Researcher: The target is a LuxR-family two-component transcriptional regulator from Bacteroidota.

Target sequence: MEPKIRVLIADDHQLVRKGFVSILEQIPQVEIVADAANGREVMDAFRRGIRADVVMLDYEMPLMNGLETLEQLKKDYFGIKVIMLTMLNERSIIQQAIEKGADGFLFKNTSIAELSSAIYKVNQGEKYFAGEVALTLAKPAASIQNQALLELLSERELEILKLVAQGFSSTEIGQQLFISPRTVDTHRNNLIQKLEVRGIAGLVQLAIKNKLV

Starting binder sequence: MSEAERKAYAFIKHKTQYRVLKKAEGIQIRKVAAAGTAENRRTLRELQEEMRELQRKMEEALQ

Modelled complex:
């Protein structure tokens, strides 16, 4: 019988934090030992003697952000593993996290399966950086290139891009365009590859920047 | 940061939060079905209310 991996989760949004706790509790190997609203609460928990193996840190937190908290944890507590959670694939944040010793980097909206894999591997001493993180570090976006690629989109592709940028789900887009949600997902993935952007966030940024929405 | 970039950032932030809560909602629906306590039902209502608020914020960010 394997011992559970003790996890502390930090996120400044109360209901999102509770939601993360609920999601992580679905992972059989994981025990949530604390949650925190900011980096100061994380550090206070460790000063009080919390026993955690892995800390999952949102970047945007008041008082003490995720990068500051990462740095302090690595300075003060040898052996603690830290996974950064991000909503955006930003080069400077990723580079700073790596420099400060982050053990993992995940998108906040990732699947339960990826969360489980990352926590397990990081606890074993491996580094876990989602594939999109490596792509961000290797390939910066160029605005002129993106504009040229937009001109190559078909009318259907442009229609889907506009709906994605307006915040419609794949189900909603499928209903509006009379295609399955799975077909919409395929189009979104093709758009991401064709426009050379970083996920749906990249599609939205590109659409706003080019005044498509 | 431009206004367009601020709007994109806000939209992405709210969409990310919404998707986390959507997963939590699915789990909570099952908890209510297994044990329909007042606490479980209250938690589900809180999640759903915040999800609606995040949808409004996403719509505002696109204007």
């Amino acid at each position: 019988m394997e011992p559970k991996i003790r996890v502390l989760i930090a996120d400044d949004h109360q209901l999102v934090r509770k939601g993360f706790v609920s999601i992580l509790e679905q992972i059989p190997q994981v025990e949530i030992v604390a949650d925190a609203a900011n980096g100061r609460e994380v550090m206070d928990a460790f000063r009080r003697g919390i026993r955690a193996d892995v800390v999952m840190l949102d970047y945007e937190m008041p008082l003490m952000n995720g990068l500051e908290t990462l740095e302090q944890l690595k300075k003060d507590y040898f052996g603690i593993k830290v996974i950064m959670l991000t909503m955006l694939n930003e080069r400077s944040i990723i580079q700073q996290a790596i420099e400060k010793g982050a053990d993992g980097f995940l998108f906040k909206n990732t699947s339960i399966a990826e969360l489980s894999s990352a926590i397990y591997k990081v606890n074993q001493g491996e580094k876990y950086f989602a594939g999109e993180v490596a792509l961000t570090l290797a390939k910066p976006a160029a605005s002129i290139q993106n504009q040229a690629l937009l001109e190559l989109l078909s009318e259907r592709e442009l229609e889907i891009l506009k709906l994605v940028a307006q915040g419609f789900s794949s189900t909603e887009i499928g209903q509006q365009l009379f295609i399955s949600p799975r077909t919409v997902d395929t189009h979104r993935n093709n758009l991401i590859q064709k426009l050379e952007v970083r996920g749906i966030a990249g599609l939205v940024q590109l659409a706003i920047k080019n005044k498509l929405v | 940061m431009s206004e367009a970039e601020r709007k994109a950032y806000a939209f992405i932030k709210h969409k990310t939060q919404y998707r986390v809560l959507k997963k939590a909602e699915g789990i909570q629906i099952r908890k209510v079905a297994a044990a329909g306590t007042a606490e479980n039902r209250r938690t589900l209502r809180e999640l759903q209310e915040e999800m609606r608020e995040l949808q409004r914020k996403m719509e505002e960010a696109l204007q």

Modeller: Every structure and every change in binding discussed here is predicted, not measured.

Researcher: Does Arg19Met leave the binder's predicted affinity intact?

Modeller: Yes, it is essentially intact. Arginine and methionine both rest against target Asn109, so that contact appears not to need a positive charge. The starting design remains the template, our basis for comparison.

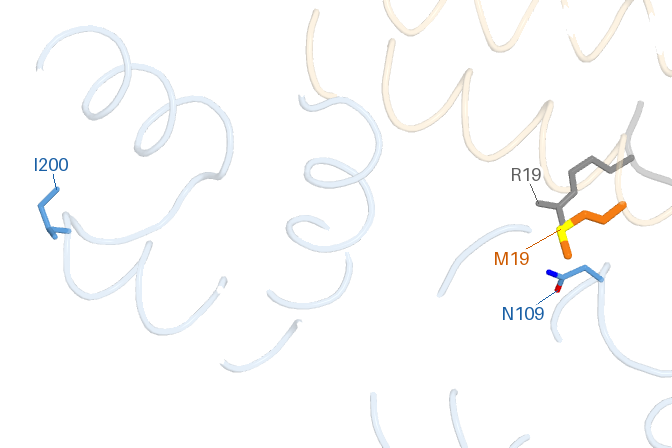
Arg19Met near target Asn109 and Ile200, with the old side chain gray, the new one orange and target residues blue. These views use one predicted model apiece and draw its polar contacts as dashes; the text goes by what most predictions agree on, which may be fewer bonds.

Researcher: Is Ala24His+Leu62Ile a gain, a loss or neutral?

Modeller: A large predicted loss, so the template stays. Binder Ala24 lies against target Gly19, while binder Leu62 has no lasting contact. The variant cannot be placed reliably. Histidine probably overfills the space beside the glycine, though the two replacements are not tested separately.

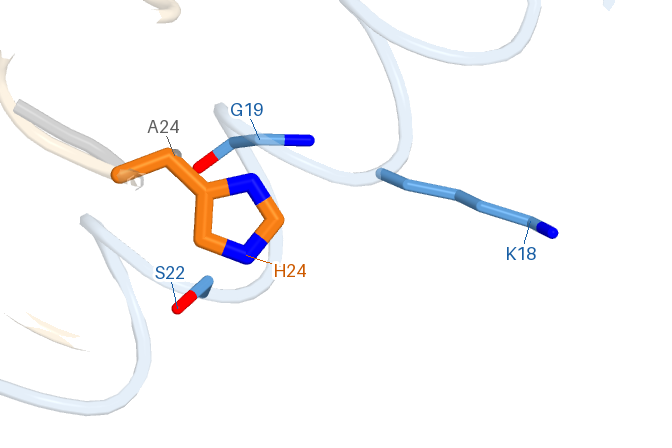
Ala24His laid onto the template's pose, beside target Lys18, Gly19 and Ser22.

Researcher: Is Ala8Thr an upgrade?

Modeller: No, more of a sidegrade in the predictions, and it is not kept. Neither side chain at this first-helix position touches the target consistently. The salt bridge from binder Lys13 to target Glu60 disappears, which suggests it is dispensable.

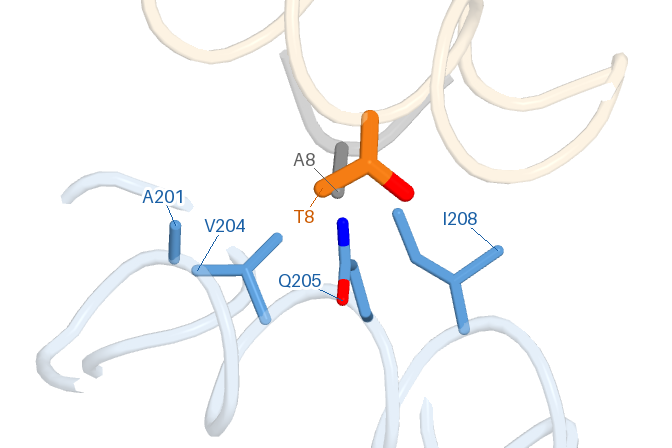
Ala8Thr with target Ala201, Val204, Gln205 and Ile208.

Researcher: What is the effect of Lys13Glu on predicted binding?

Modeller: Negative, and strongly so. The template's lysine pairs with target Glu60 and leans on target Met87, whereas the variant has no dependable pose. Repulsion between the two glutamates is a likely cause. Lysine stays.

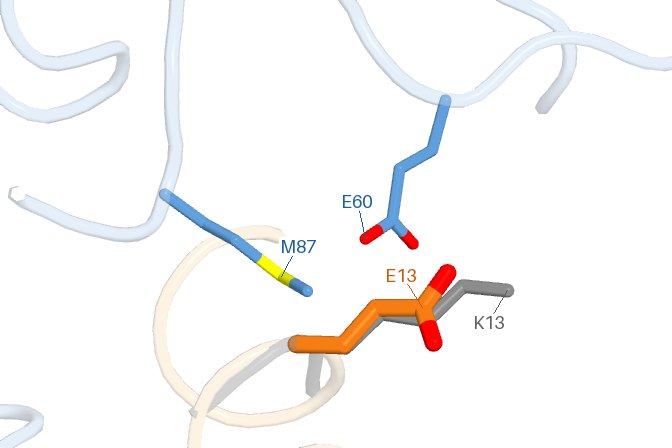
Lys13Glu beside target Glu60 and Met87.

Researcher: Is binding preserved in the Leu47Tyr variant?

Modeller: Preserved and greatly improved, by prediction. On the binder's second helix, leucine makes no stable contact, but the longer tyrosine reaches Leu15, Lys18 and Gly19 on a target helix. The pose shifts, and binder Glu46 now meets target Leu15 and forms a salt bridge with target Lys18. The broad ring plausibly covers surface that the tiny glycine leaves open. This variant becomes the template.

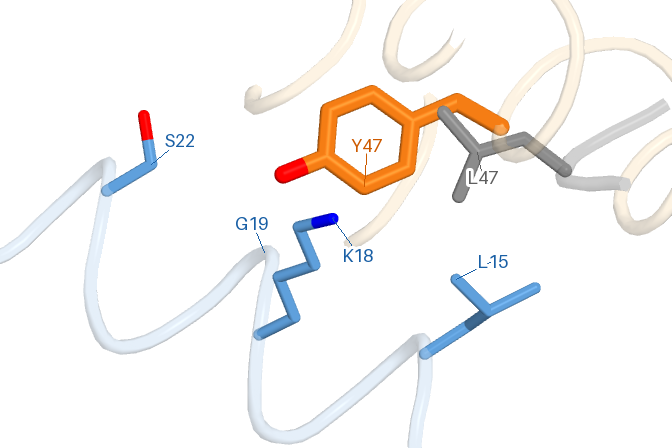
Leu47Tyr with target Leu15, Lys18, Gly19 and Ser22.

Researcher: Is binding worse or better with Tyr9Glu+Ile12Met?

Modeller: It is predicted to be far worse, and neither replacement is kept. Binder Tyr9 hydrogen-bonds to target Glu60 and nestles against target Met87 and Leu88. Glutamate instead brings a negative charge near target Glu60 and Glu90. Binder Ile12 contacts target Leu88 and Val204, while methionine only grazes target Met87. Repulsion and lost hydrophobic packing may both contribute.

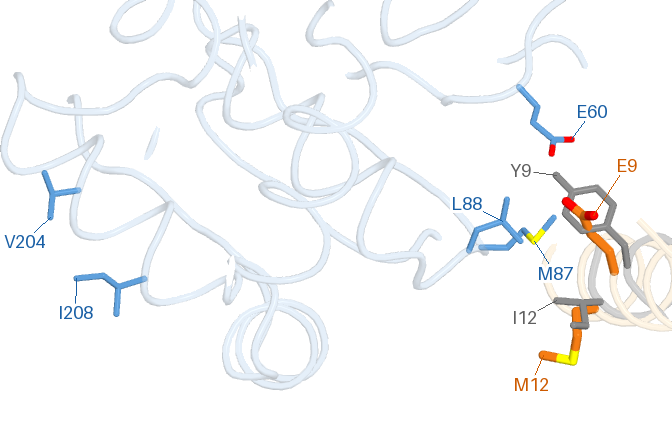
Tyr9Glu+Ile12Met with target Glu60, Met87, Leu88, Val204 and Ile208.

Researcher: Does Phe11Asn+Tyr47Gln leave affinity intact?

Modeller: No, predicted affinity drops, so the template stands. Binder position 11 has no regular contact before or after. Glutamine at 47 gives up the ring's contacts with target Leu15, Lys18 and Gly19, and binder Glu46 loses its packing and salt bridge. That points toward position 47, without excluding a contribution from Phe11Asn.

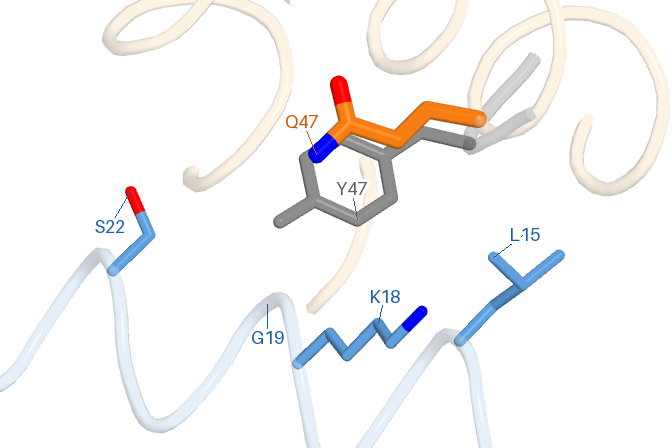
Tyr47Gln near target Leu15, Lys18, Gly19 and Ser22.

Researcher: Would you label Lys15Ala a gain, a loss or neutral?

Modeller: A large computed loss, so lysine stays. It only brushes target Ile200 from the first helix, yet the alanine variant has no trustworthy pose. So faint a contact does not explain the result.

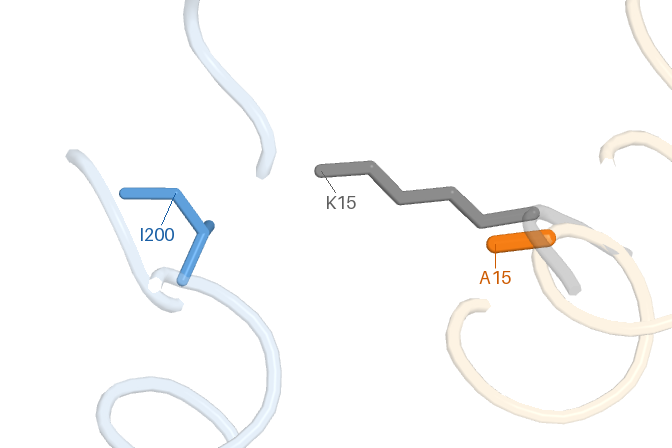
Lys15Ala laid onto the template's pose, near target Ile200.

Researcher: Does Val20Ser count as an upgrade?

Modeller: No, a steep predicted downgrade, and it is set aside. Binder Val20 sits between Val16 and Phe20 on a target helix and Lys108 and Asn109 on a target loop. With serine, the binder's placement becomes uncertain. A small polar side chain probably cannot fill this largely hydrophobic site.

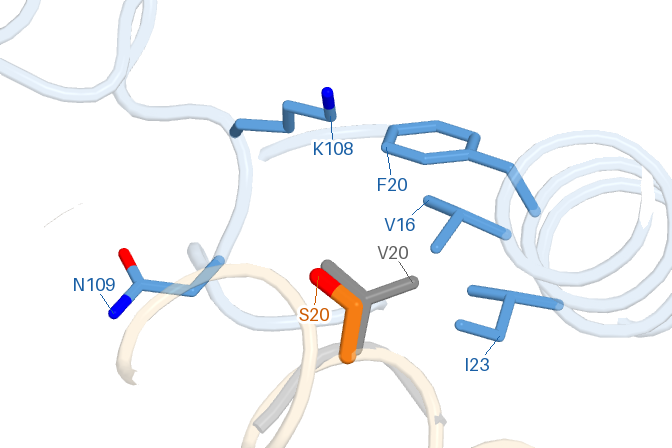
Val20Ser laid onto the template's pose, among target Val16, Phe20, Ile23, Lys108 and Asn109.

Researcher: Briefly, what is the effect of Glu5Asp+Ala61Val on modelled binding?

Modeller: Neutral, and the template is unchanged. Binder Glu5 touches target Ile208, and the shorter aspartate loses that contact at no apparent cost. Binder position 61, near the end of the second helix, has no consistent contact either way.

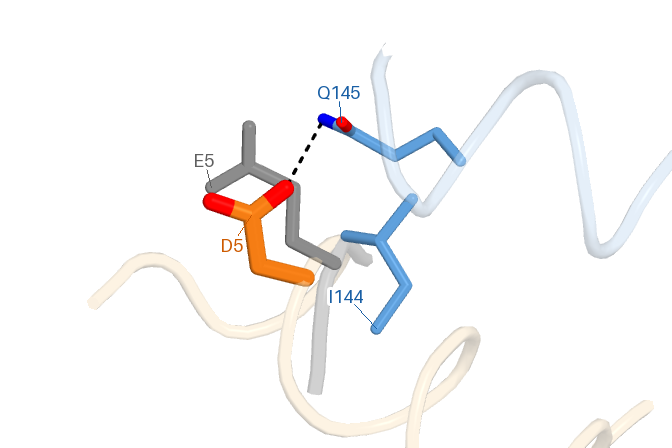
Glu5Asp with target Ile144 and Gln145, the template laid onto the variant's pose.

Researcher: Does the Thr43Tyr variant preserve binding?

Modeller: No, predicted binding is reduced, so threonine stays. Both side chains merely skim target Lys18 from the second helix. The larger ring adds no packing here, and the contacts leave the decline unexplained.

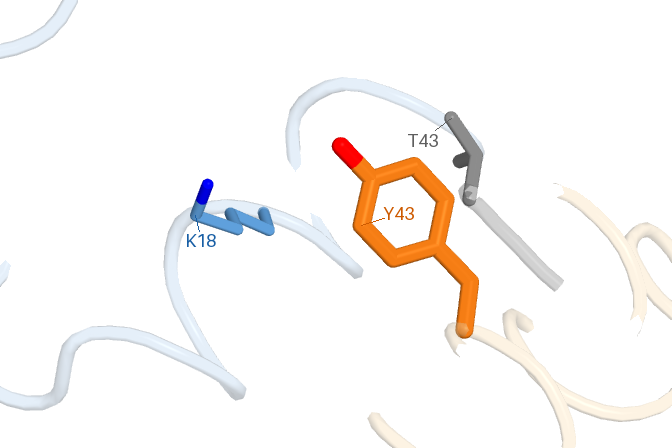
Thr43Tyr beside target Lys18.

Researcher: Is binding worse or better with Glu46Gln?

Modeller: Neither; it is predicted to be about unchanged. Glutamine keeps the contact with target Leu15 but loses the salt bridge to target Lys18, so that charge pair seems to add little. The template retains glutamate.

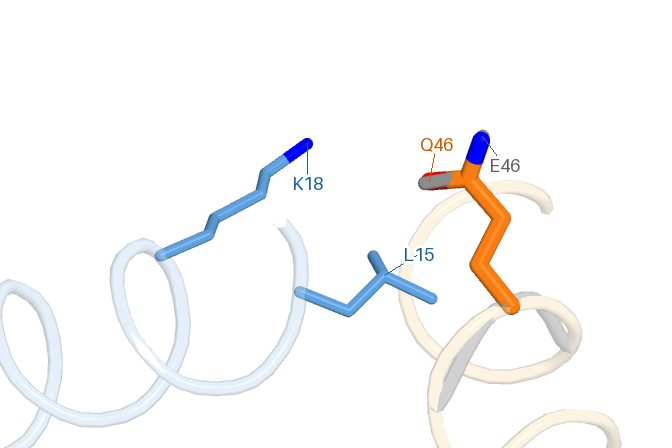
Glu46Gln with target Leu15 and Lys18, the template laid onto the variant's pose.

Researcher: Does Arg19Asp leave affinity intact?

Modeller: Predicted affinity actually increases. Aspartate still lies against target Asn109 and adds a hydrogen bond to it. Binder Thr16 also gains contact with that asparagine, while binder Lys23 loses a hydrogen bond to the backbone of target Thr110. Since methionine at 19 offers only packing and is neutral, the short hydrogen-bond acceptor may be what helps. This is the new template.

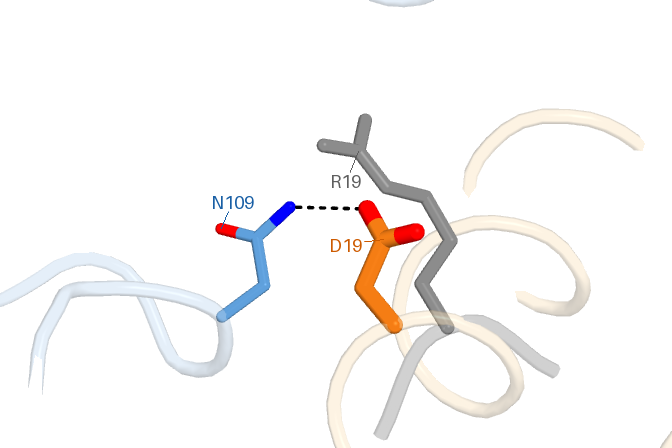
Arg19Asp beside target Asn109.

Researcher: Gain, loss or neutral for Glu5Asp alone?

Modeller: Neutral in the predictions, and not carried forward. Glutamate's contact with target Ile208 gives way to a glancing one with target Val213. As in the earlier pair, shortening this side chain seems to matter little.

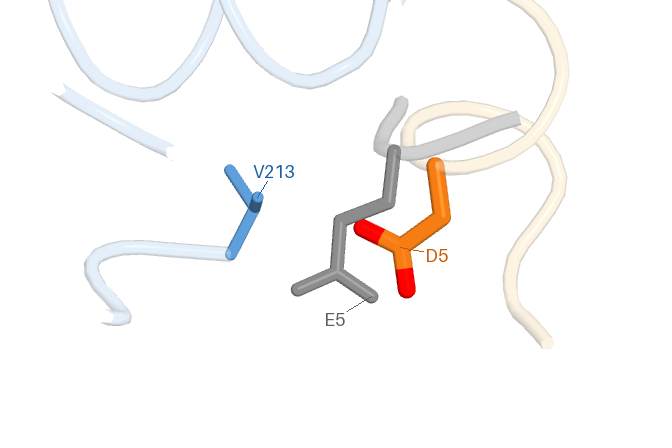
Glu5Asp near target Val213, the template laid onto the variant's pose.

Researcher: Is Lys13Phe an upgrade?

Modeller: No, a predicted sidegrade, so lysine remains. In this template it rests on target Met87 without a salt bridge. Phenylalanine does likewise, and binder Gln17 gains a hydrogen bond to target Lys108. Together with Lys13Glu, this suggests the position can do without positive charge but tolerates negative charge poorly.

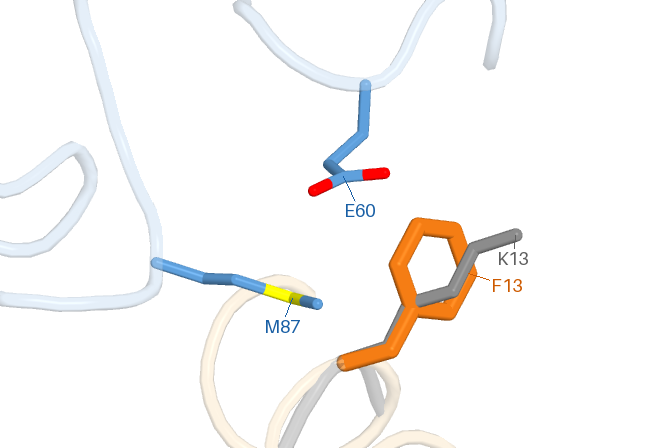
Lys13Phe with target Glu60 and Met87, the template laid onto the variant's pose.

Researcher: What is the effect of Lys23Met+Glu53Arg on computed binding?

Modeller: Positive, and both replacements enter the template. Methionine keeps lysine's contact with target Ile23 and trades a hydrogen bond to the backbone of target Asn109 for packing against that residue. On the second helix, arginine lightly touches target His13, where glutamate has no persistent contact. A nonpolar side chain may suit the target's isoleucine better, but neither replacement can be credited alone.

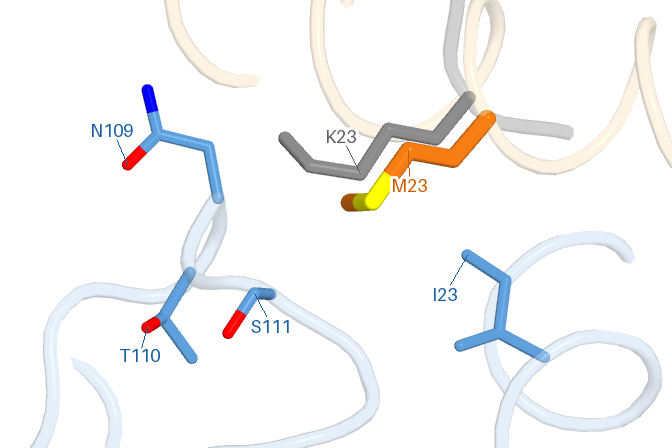
Lys23Met with target Ile23, Asn109, Thr110 and Ser111.

Researcher: Is binding preserved with Lys31His?

Modeller: Yes, predicted binding is essentially preserved, and the replacement is not adopted. Lysine grazes target Ser22 and Glu25, and histidine grazes target Ser22 and Gln26, as might be expected at an interface's rim. Binder Leu62 loses contact with target Gly167 without evident cost.

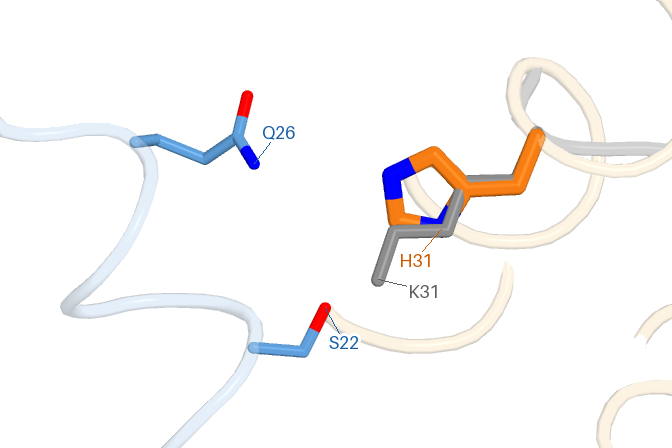
Lys31His with target Ser22 and Gln26, the template laid onto the variant's pose.

Researcher: Which design is best overall?

Modeller: The one carrying Leu47Tyr+Arg19Asp+Lys23Met+Glu53Arg. Its predicted binding is far better than the starting design's, and its interface is modelled with confidence.

Its sequence: MSEAERKAYAFIKHKTQYDVLKMAEGIQIRKVAAAGTAENRRTLREYQEEMRRLQRKMEEALQ

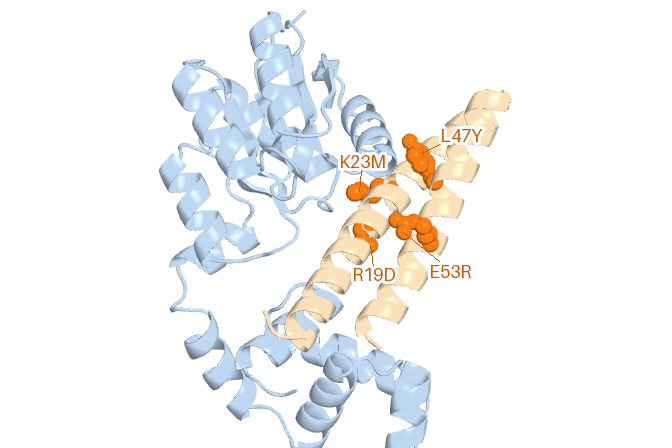
The whole final complex, with the target pale blue, the binder pale orange and side chains that differ from the start as orange spheres.

Researcher: What does this target want from a binder?

Modeller: The predictions favor a first helix with a largely hydrophobic face. Binder Tyr9 and Ile12 cover target Met87 and Leu88, with the tyrosine also hydrogen-bonding to target Glu60. Binder Val20 fills the site by target Val16 and Phe20, and a small residue at 24 appears to suit target Gly19. Around target Asn109, they favor aspartate at binder position 19 and methionine at 23, the latter seen only together with arginine at 53. On the second helix, they favor tyrosine at 47, lying across target Leu15 and Gly19. Binder Glu50 hydrogen-bonds to target His13 in both the starting and final designs, though no variant tests it.

They disfavor glutamate at binder position 13, serine at 20 and, for unclear reasons, alanine at 15 and tyrosine at 43. Paired replacements also caution against an acid at 9, bulk at 24 and removing the ring at 47. The salt bridges from binder positions 13 and 46 appear optional, so close packing and keeping negative charge away from target Glu60 look like the higher priorities.